# Mutations at a nanobody interface with a Pyrinomonas eCIS core domain protein

The target was an eCIS core domain-containing protein from Pyrinomonas, possibly a single domain of it. The modelled site spanned helices, strands and loops, mixing hydrophobic side chains with many arginines.

Target sequence: MRLARSSHERIERFLREHLHDPDLALPPLCIHTGPLAKLMTRAMRAGGLTLGRHIFISPQLVRRDVDGRWLVPGWLIAHEAIHVLQFERMGWIKLALSYVSTYGREFIRRRSFGAASRRAAYVSVPEERAAYAAMEAFLRWREAERAERIKSR

Starting nanobody: QVKLEESGGGSVQAGGSLRLSCAASGHTDGTVAAGWFRQVPGKEREGVARIFPEMGYTWYADSVRDRFTISQDNAKNTVYLQMNSLKLEDTAIYYCTLLILTNDPDDDVPTVWGQGTQVTVSS

Computed backbone of the complex, before any changes:
Amino acid sequence: MRLARSSHERIERFLREHLHDPDLALPPLCIHTGPLAKLMTRAMRAGGLTLGRHIFISPQLVRRDVDGRWLVPGWLIAHEAIHVLQFERMGWIKLALSYVSTYGREFIRRRSFGAASRRAAYVSVPEERAAYAAMEAFLRWREAERAERIKSR
Amino acid sequence: QVKLEESGGGSVQAGGSLRLSCAASGHTDGTVAAGWFRQVPGKEREGVARIFPEMGYTWYADSVRDRFTISQDNAKNTVYLQMNSLKLEDTAIYYCTLLILTNDPDDDVPTVWGQGTQVTVSS
């Protein structure tokens, strides 16, 4: 499925501000919330995963509005959209090398392949750090918008 | 109708430890994340730690990485922040927050905040 136009424009506007790139164009995103997305997100112990322009979201994080439309969290889309841009800019090979080299360094430094070492490697990946930084920034950006609406009316 | 009560703040010497607790009560259905923010008077709030239990993800600000640990006890509806190796710059008011998903598309951000607990680190 695709994001609604207004949701796509909101994420694009946020990314333009967050990355200081007023010409940034967010490509169309393909959102998956079905059984494959459930399997992949459970296997990776993640709320979402990105492959190219495809975003797989854990069904546990998907809601419906009063009109029955699917609601996906904007903070999660902000996170995964950073990965979409990374795929567009770096390509699969460079991105894979960044993950492999980071995991390799962490496994060597910790002398372990266990769950704790895999977690430490994951949070050290520069591409993951950038995506989580965007998620945190999106939450603050939206909080400021909400606070301003409460103040003005 | 969610209420957050922080506890465990206080004064401690540099290098010491404190454990903050945040007890949630009321209607907490739809909670997907919990977090800690801190604010030095005259500055903006900054994120300290956040946990997404169902995603198995924890986040820490670089300034507290490897010194602070966030954890959650679902049975007690309580979130903890273990703060070790405290520094003078950790002095702030610490706030607990919850991120609760609702069926309203305009309500997709953290909206529940505690009143804060003071942490003071002295030399």
């Amino acid at each position: 499925m695709r994001l609604a136009r207004s949701s796509h424009e909101r994420i694009e506007r946020f990314l333009r501000e967050h990355l200081h790139d007023p010409d940034l164009a967010l490509p169309p995103l393909c959102i998956h919330t079905g059984p494959l997305a459930k399997l992949m997100t459970r296997a990776m112990r993640a709320g979402g995963l990105t492959l190219g322009r495809h975003i797989f979201i854990s069904p546990q994080l998907v809601r419906r509005d009063v009109d029955g439309r699917w609601l996906v969290p904007g903070w999660l889309i902000a996170h995964e959209a950073i990965h979409v841009l990374q795929f567009e800019r770096m390509g699969w090979i460079k991105l894979a090398l960044s993950y492999v080299s980071t995991y390799g360094r962490e496994f060597i430094r910790r002398r372990s392949f266990g769950a704790a070492s895999r977690r430490a490697a994951y949070v050290s990946v520069p591409e993951e750090r950038a995506a989580y930084a965007a998620m945190e920034a999106f939450l603050r950006w939206r909080e400021a918008e909400r606070a301003e609406r409460i103040k003005s009316r | 109708q969610v209420k957050l009560e922080e506890s465990g703040g206080g004064s401690v010497q540099a290098g010491g430890s404190l454990r903050l607790s945040c007890a949630a009560s009321g209607h907490t259905d739809g909670t997907v994340a919990a977090g800690w923010f801190r604010q030095v008077p005259g500055k903006e709030r900054e994120g300290v730690a956040r946990i997404f239990p169902e995603m198995g993800y924890t986040w820490y600000a670089d300034s507290v990485r490897d010194r602070f640990t966030i954890s959650q006890d679902n049975a007690k509806n309580t979130v903890y922040l273990q703060m070790n190796s405290l520094k003078l710059e950790d002095t702030a008011i610490y706030y607990c927050t919850l991120l609760i998903l609702t069926n309203d598309p305009d309500d997709d951000v953290p909206t529940v905040w505690g009143q804060g607990t003071q942490v003071t680190v002295s030399s």

Nothing was measured in a laboratory: both the structures and the effect of each mutation were computed predictions. Each round modified the best design so far, called the template, and was compared with it. Numbering is sequential along each chain, and all mutations were in the binder.

## Round 1: L101Y

L101 in CDR3 rested against target L61, R63 and P73. Replacing it with tyrosine weakened predicted binding. The variant could not be placed reliably, so contacts offered no explanation.

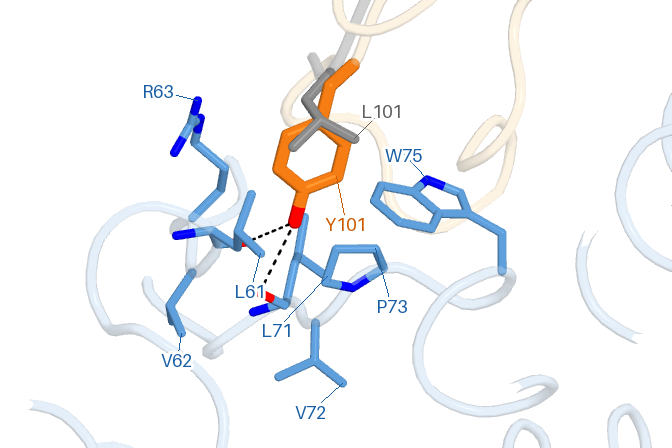
L101Y near target L61, R63 and P73, with the old side chain gray, the new one orange and target residues blue. In every panel, a dashed line is a polar contact in that particular model; the text goes by what most predictions agree on, which may be fewer bonds.

## Round 2: D106N

CDR3 residue D106, which only grazed target R142 and R149, became asparagine. Predicted binding was about the same, and the template was kept. N106 brushed target R10 and R142, suggesting a peripheral position where charge mattered little.

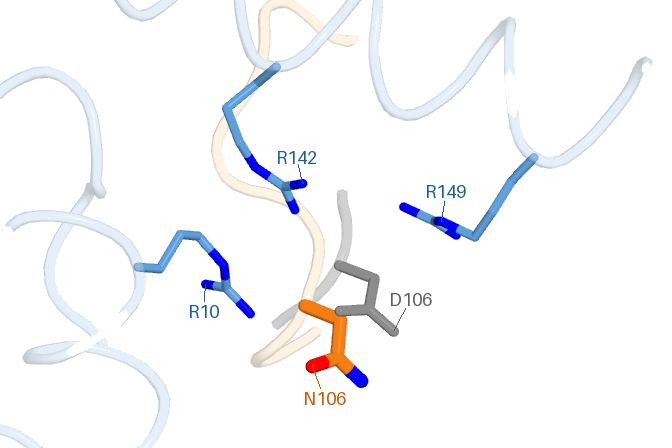
D106N with target R10, R142 and R149.

## Round 3: R50N

Asparagine replaced R50, a CDR2 residue that lay against target E136 and formed a salt bridge with it. Binding was predicted to be weaker. N50 scarcely reached target E136 and L139, and was probably too short, as well as uncharged, to stand in for arginine.

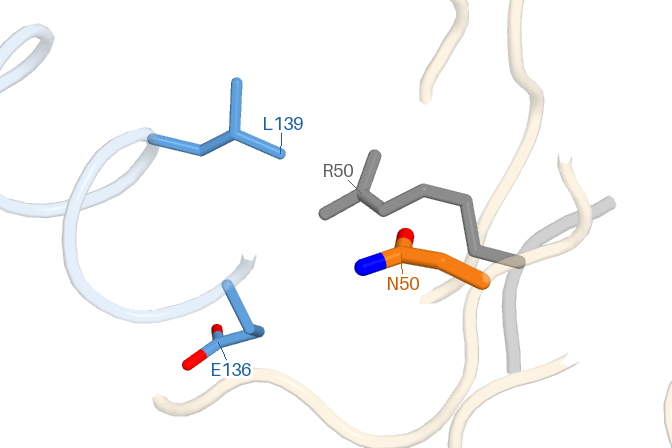
R50N with target E136 and L139.

## Round 4: M55F and G56D

In CDR2, M55 contacted target A46, G47 and W75, while G56 lightly touched target R45 and R119. Changing them to phenylalanine and aspartate strengthened predicted binding, and this variant became the template.

F55 lay across target R45, A46, G47, S58 and L61, and D56 formed salt bridges with both arginines. Broader packing and complementary charge could each have helped, but their contributions were not separated.

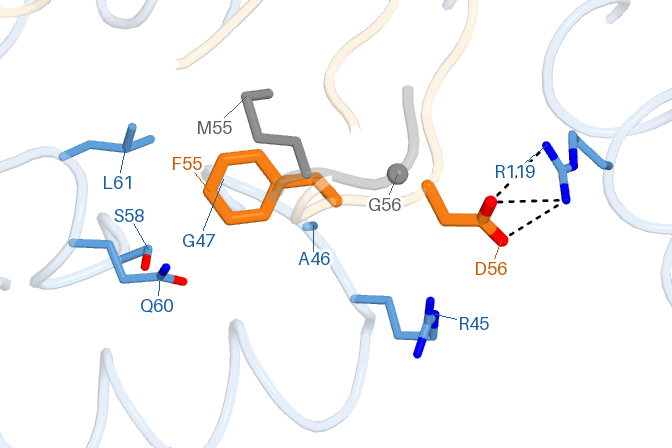
M55F and G56D with target R45, G47, L61 and R119.

## Round 5: F55S and P105F

Serine replaced F55, which covered the target loops around G47 and L61, and phenylalanine replaced CDR3 residue P105, which met target L71. Predicted binding became far weaker.

S55 only skimmed target R45, and F105 found no stable partner. Binder D107 and D108 also lost their salt bridges to target R146 and R142, although D108 gained one to R149. Lost ring packing, an altered CDR3 shape, or both may have been responsible.

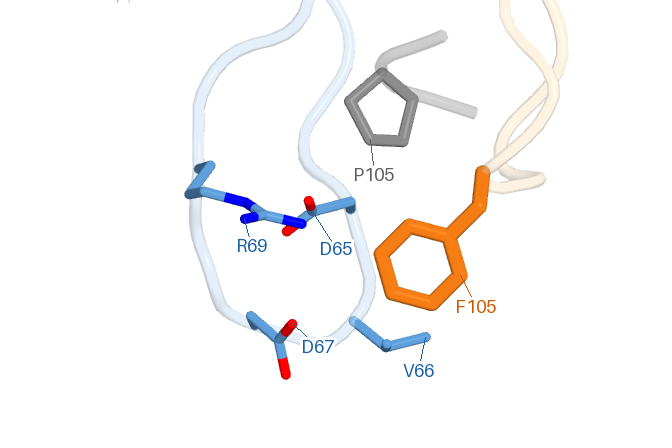
P105F near target D65, V66, D67 and R69, with the old binder overlaid on the new pose.

## Round 6: F55Q and T102L

The loop-covering F55 became glutamine, while T102, in marginal contact with target R63 and L71, became leucine. The result was weaker predicted binding. Q55 retained packing only with target G47, and L102 remained marginal in CDR3. This pointed toward position 55 as the cause without isolating it.

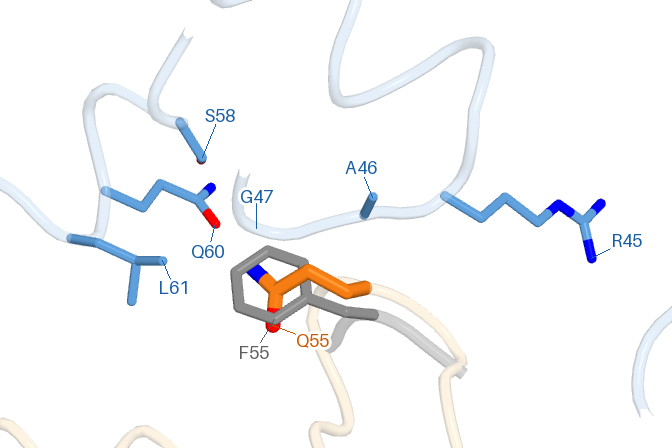
F55Q with target R45, A46, G47, S58 and L61.

## Round 7: V109P

V109 in CDR3, which leaned on target L139 and R142, was changed to proline. Predicted binding hardly moved, and valine stayed. P109 met target P73 and W75 instead, apparently trading one patch for another of similar value.

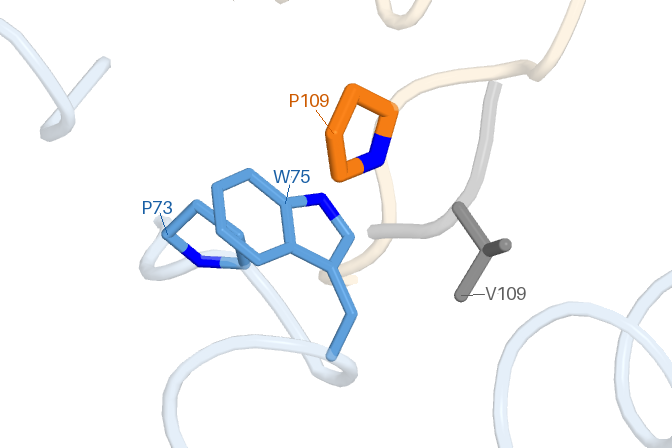
V109P beside target P73 and W75, with the old binder overlaid on the new pose.

## Round 8: L99I

CDR3 residue L99 sat against target W75 and L139. With isoleucine there, predicted binding was essentially unchanged, so the template stood. I99 kept only the L139 contact. New interactions elsewhere, including a salt bridge from binder D106 to target R142, may have offset the loss.

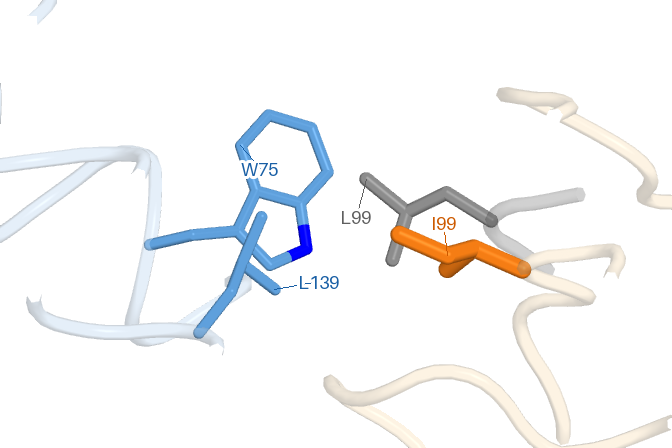
L99I with target W75 and L139.

## Round 9: F55E

F55, spanning target R45 to G47, S58 and L61, was mutated alone to glutamate. Predicted binding weakened. E55 made a hydrogen bond to the backbone of target G47 but lost the ring's packing. Consistent with the serine and glutamine variants, this surface appeared to prefer a large nonpolar side chain.

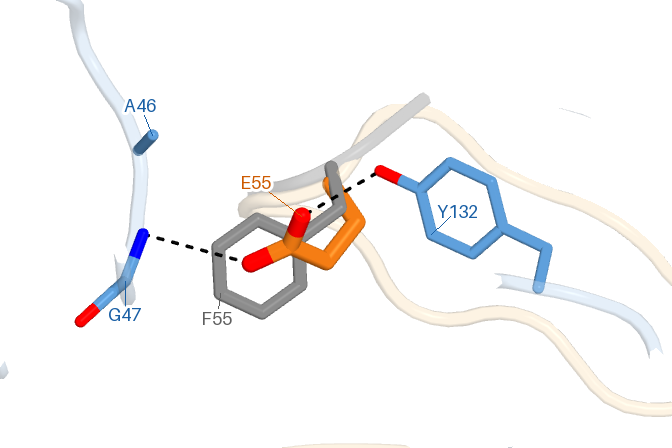
F55E near target A46, G47 and Y132, with the old binder overlaid on the new pose.

## Round 10: L99E

Glutamate replaced L99 at its contact with target W75 and L139. Binding was predicted to be stronger, and the mutation entered the template.

E99 formed a hydrogen bond with target W75 and a salt bridge with R142. Neither leucine nor isoleucine can make these side-chain bonds, which probably explained the gain. The pose also shifted: binder E54 gained a backbone-to-backbone hydrogen bond with target G47, and binder R50 and F52 now reached target L139.

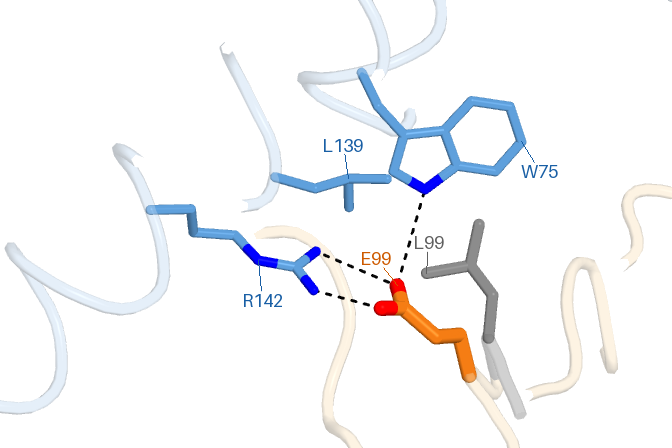
L99E with target W75, L139 and R142.

## Round 11: F52I and F55V

In CDR2, F52 now contacted target W75, M135 and L139, and F55 contacted target G47, L61, W75 and L76. Exchanging them for isoleucine and valine left predicted binding far weaker.

I52 touched target L61 and W75 but not M135 or L139, while V55 sat on target R45 to G47. Binder E54 lost its backbone bond. The smaller, branched side chains probably could not fill the space of the two rings.

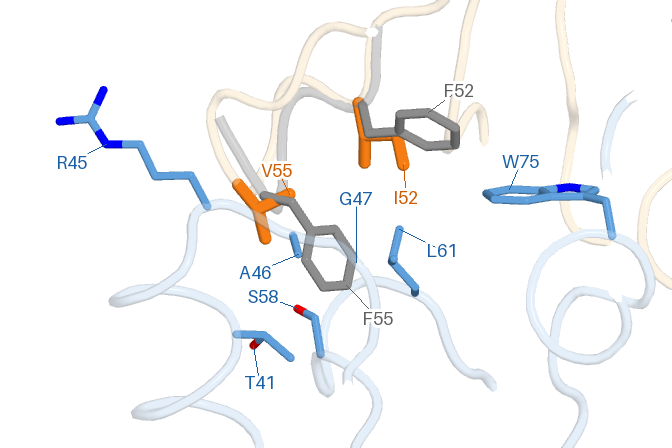
F52I and F55V near target R45, G47, L61 and W75, with the old binder overlaid on the new pose.

## Round 12: A33L and F52Y

A33 in CDR1, which hardly reached target W75, became leucine, and F52, against target W75, M135 and L139, became tyrosine. The pair gave stronger predicted binding and was carried forward.

L33 extended to target W75 and L139, while Y52 kept W75 and M135. Leucine plausibly filled a hydrophobic gap while tyrosine preserved aromatic packing, though neither was tested alone.

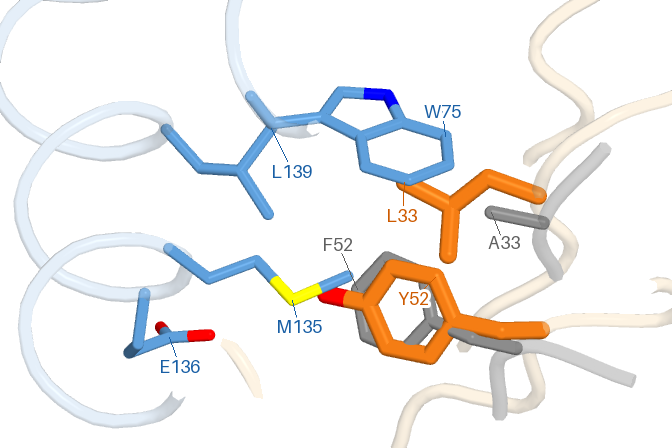
A33L and F52Y with target W75, M135, E136 and L139.

## Round 13: Y57D and P105G

Aspartate replaced CDR2 residue Y57, which rested on target Y132, and glycine replaced P105, now just brushing target D65. Predicted binding was weaker.

D57 gained a salt bridge to target R119 but gave up Y132, G105 only grazed target L71, and binder E54 lost its hold on the target loops. Lost aromatic packing or a more flexible CDR3 may have outweighed the new charge pair.

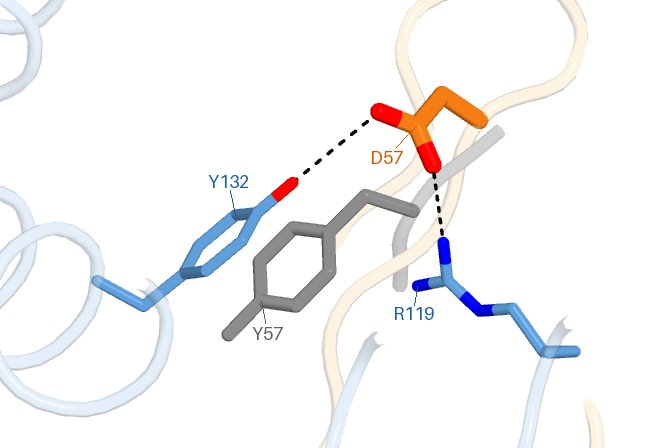
Y57D with target R119 and Y132.

## Round 14: G30N and L33I

In CDR1, G30 lightly touched target R63, and L33 lay against target W75 and L139. Substituting asparagine and isoleucine weakened predicted binding. N30 hydrogen-bonded to R63 and I33 kept both of leucine's partners, so the contacts did not explain the decline.

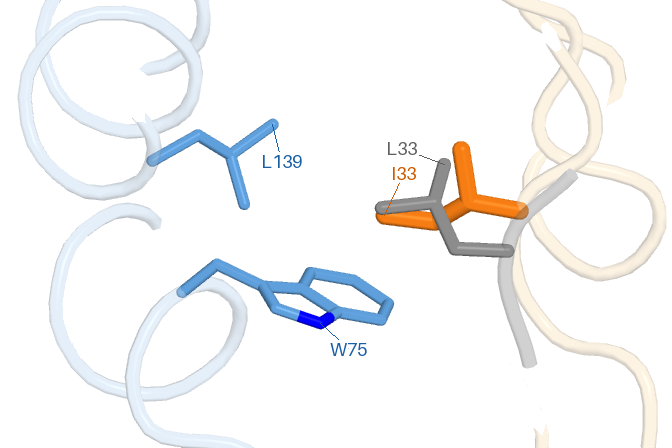
L33I with target W75 and L139.

## Round 15: D107E

D107 in CDR3, salt-bridged to target R146 and R149, was lengthened to glutamate. Predicted binding stayed level, and aspartate was retained. E107 had no persistent target contact, suggesting that those bridges contributed little.

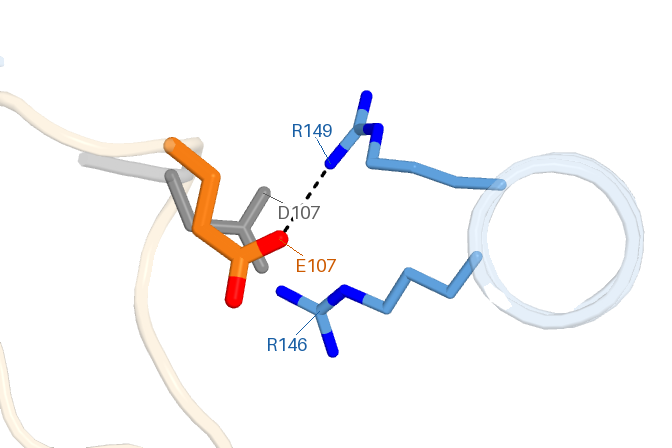
D107E with target R146 and R149.

## Round 16: Y52D and Y57E

Acidic residues replaced Y52, which contacted target W75 and M135, and Y57, which contacted target Y132. Far weaker predicted binding followed.

D52 only skimmed target G47 and L61, while E57 moved to target A46 and hydrogen-bonded to Y122 and the G47 backbone. Binder L33 and R50 both lost target L139. Removing the rings likely disrupted the hydrophobic center of the interface.

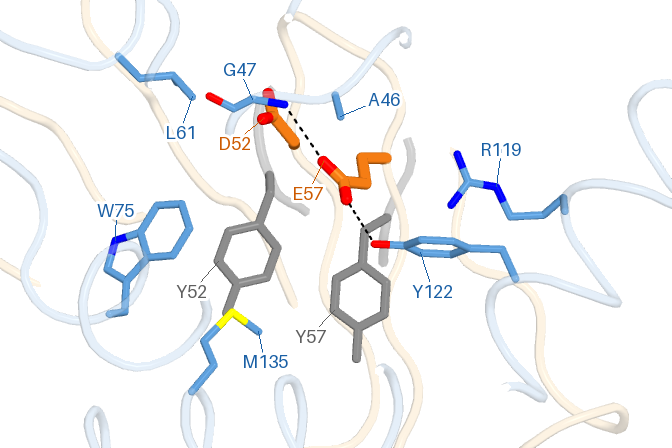
Y52D and Y57E with target A46, G47, W75, Y122 and M135.

## The final design

The best design came from round 12 and carried A33L, F52Y, M55F, G56D and L99E. Its interface was confidently modelled, and its predicted binding was far stronger than that of the starting nanobody.

Final sequence: QVKLEESGGGSVQAGGSLRLSCAASGHTDGTVLAGWFRQVPGKEREGVARIYPEFDYTWYADSVRDRFTISQDNAKNTVYLQMNSLKLEDTAIYYCTLEILTNDPDDDVPTVWGQGTQVTVSS

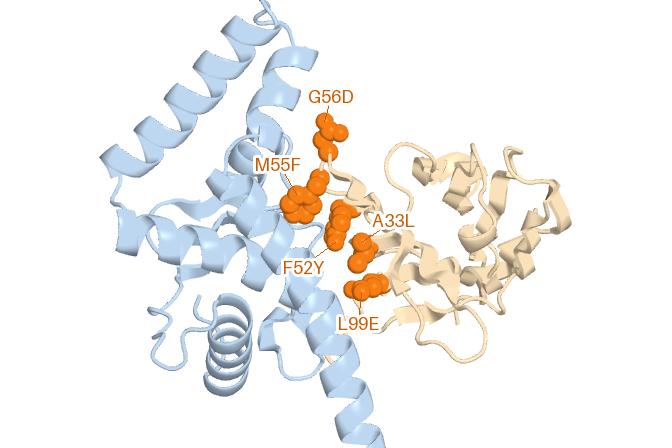
The final complex, with the target pale blue, the binder pale orange and side chains that differ from the start as orange spheres.

## What the predictions favored

The predictions favored hydrophobic packing around target W75. The binder supplied leucine at 33 against target W75 and L139, an aromatic ring at 52 against W75 and M135, and phenylalanine at 55 between the G47 loop, L61 and W75. Binder V32 and L101 extended this surface over target L61, and Y57 met target Y132.

Charge was favored at particular positions. Single mutations supported arginine at binder 50, facing target E136, and glutamate at 99, facing target W75 and R142. Binder D56, beside target R119, was favored only as part of a pair, while 106, 107 and 109 tolerated the changes tried.

The predictions argued against small or polar residues at binder 55, tyrosine at 101, and, from paired mutations only, removing the rings at 52 and 57. Despite the target's many arginines, every variant that traded an interface ring for an acidic side chain was predicted to bind more weakly.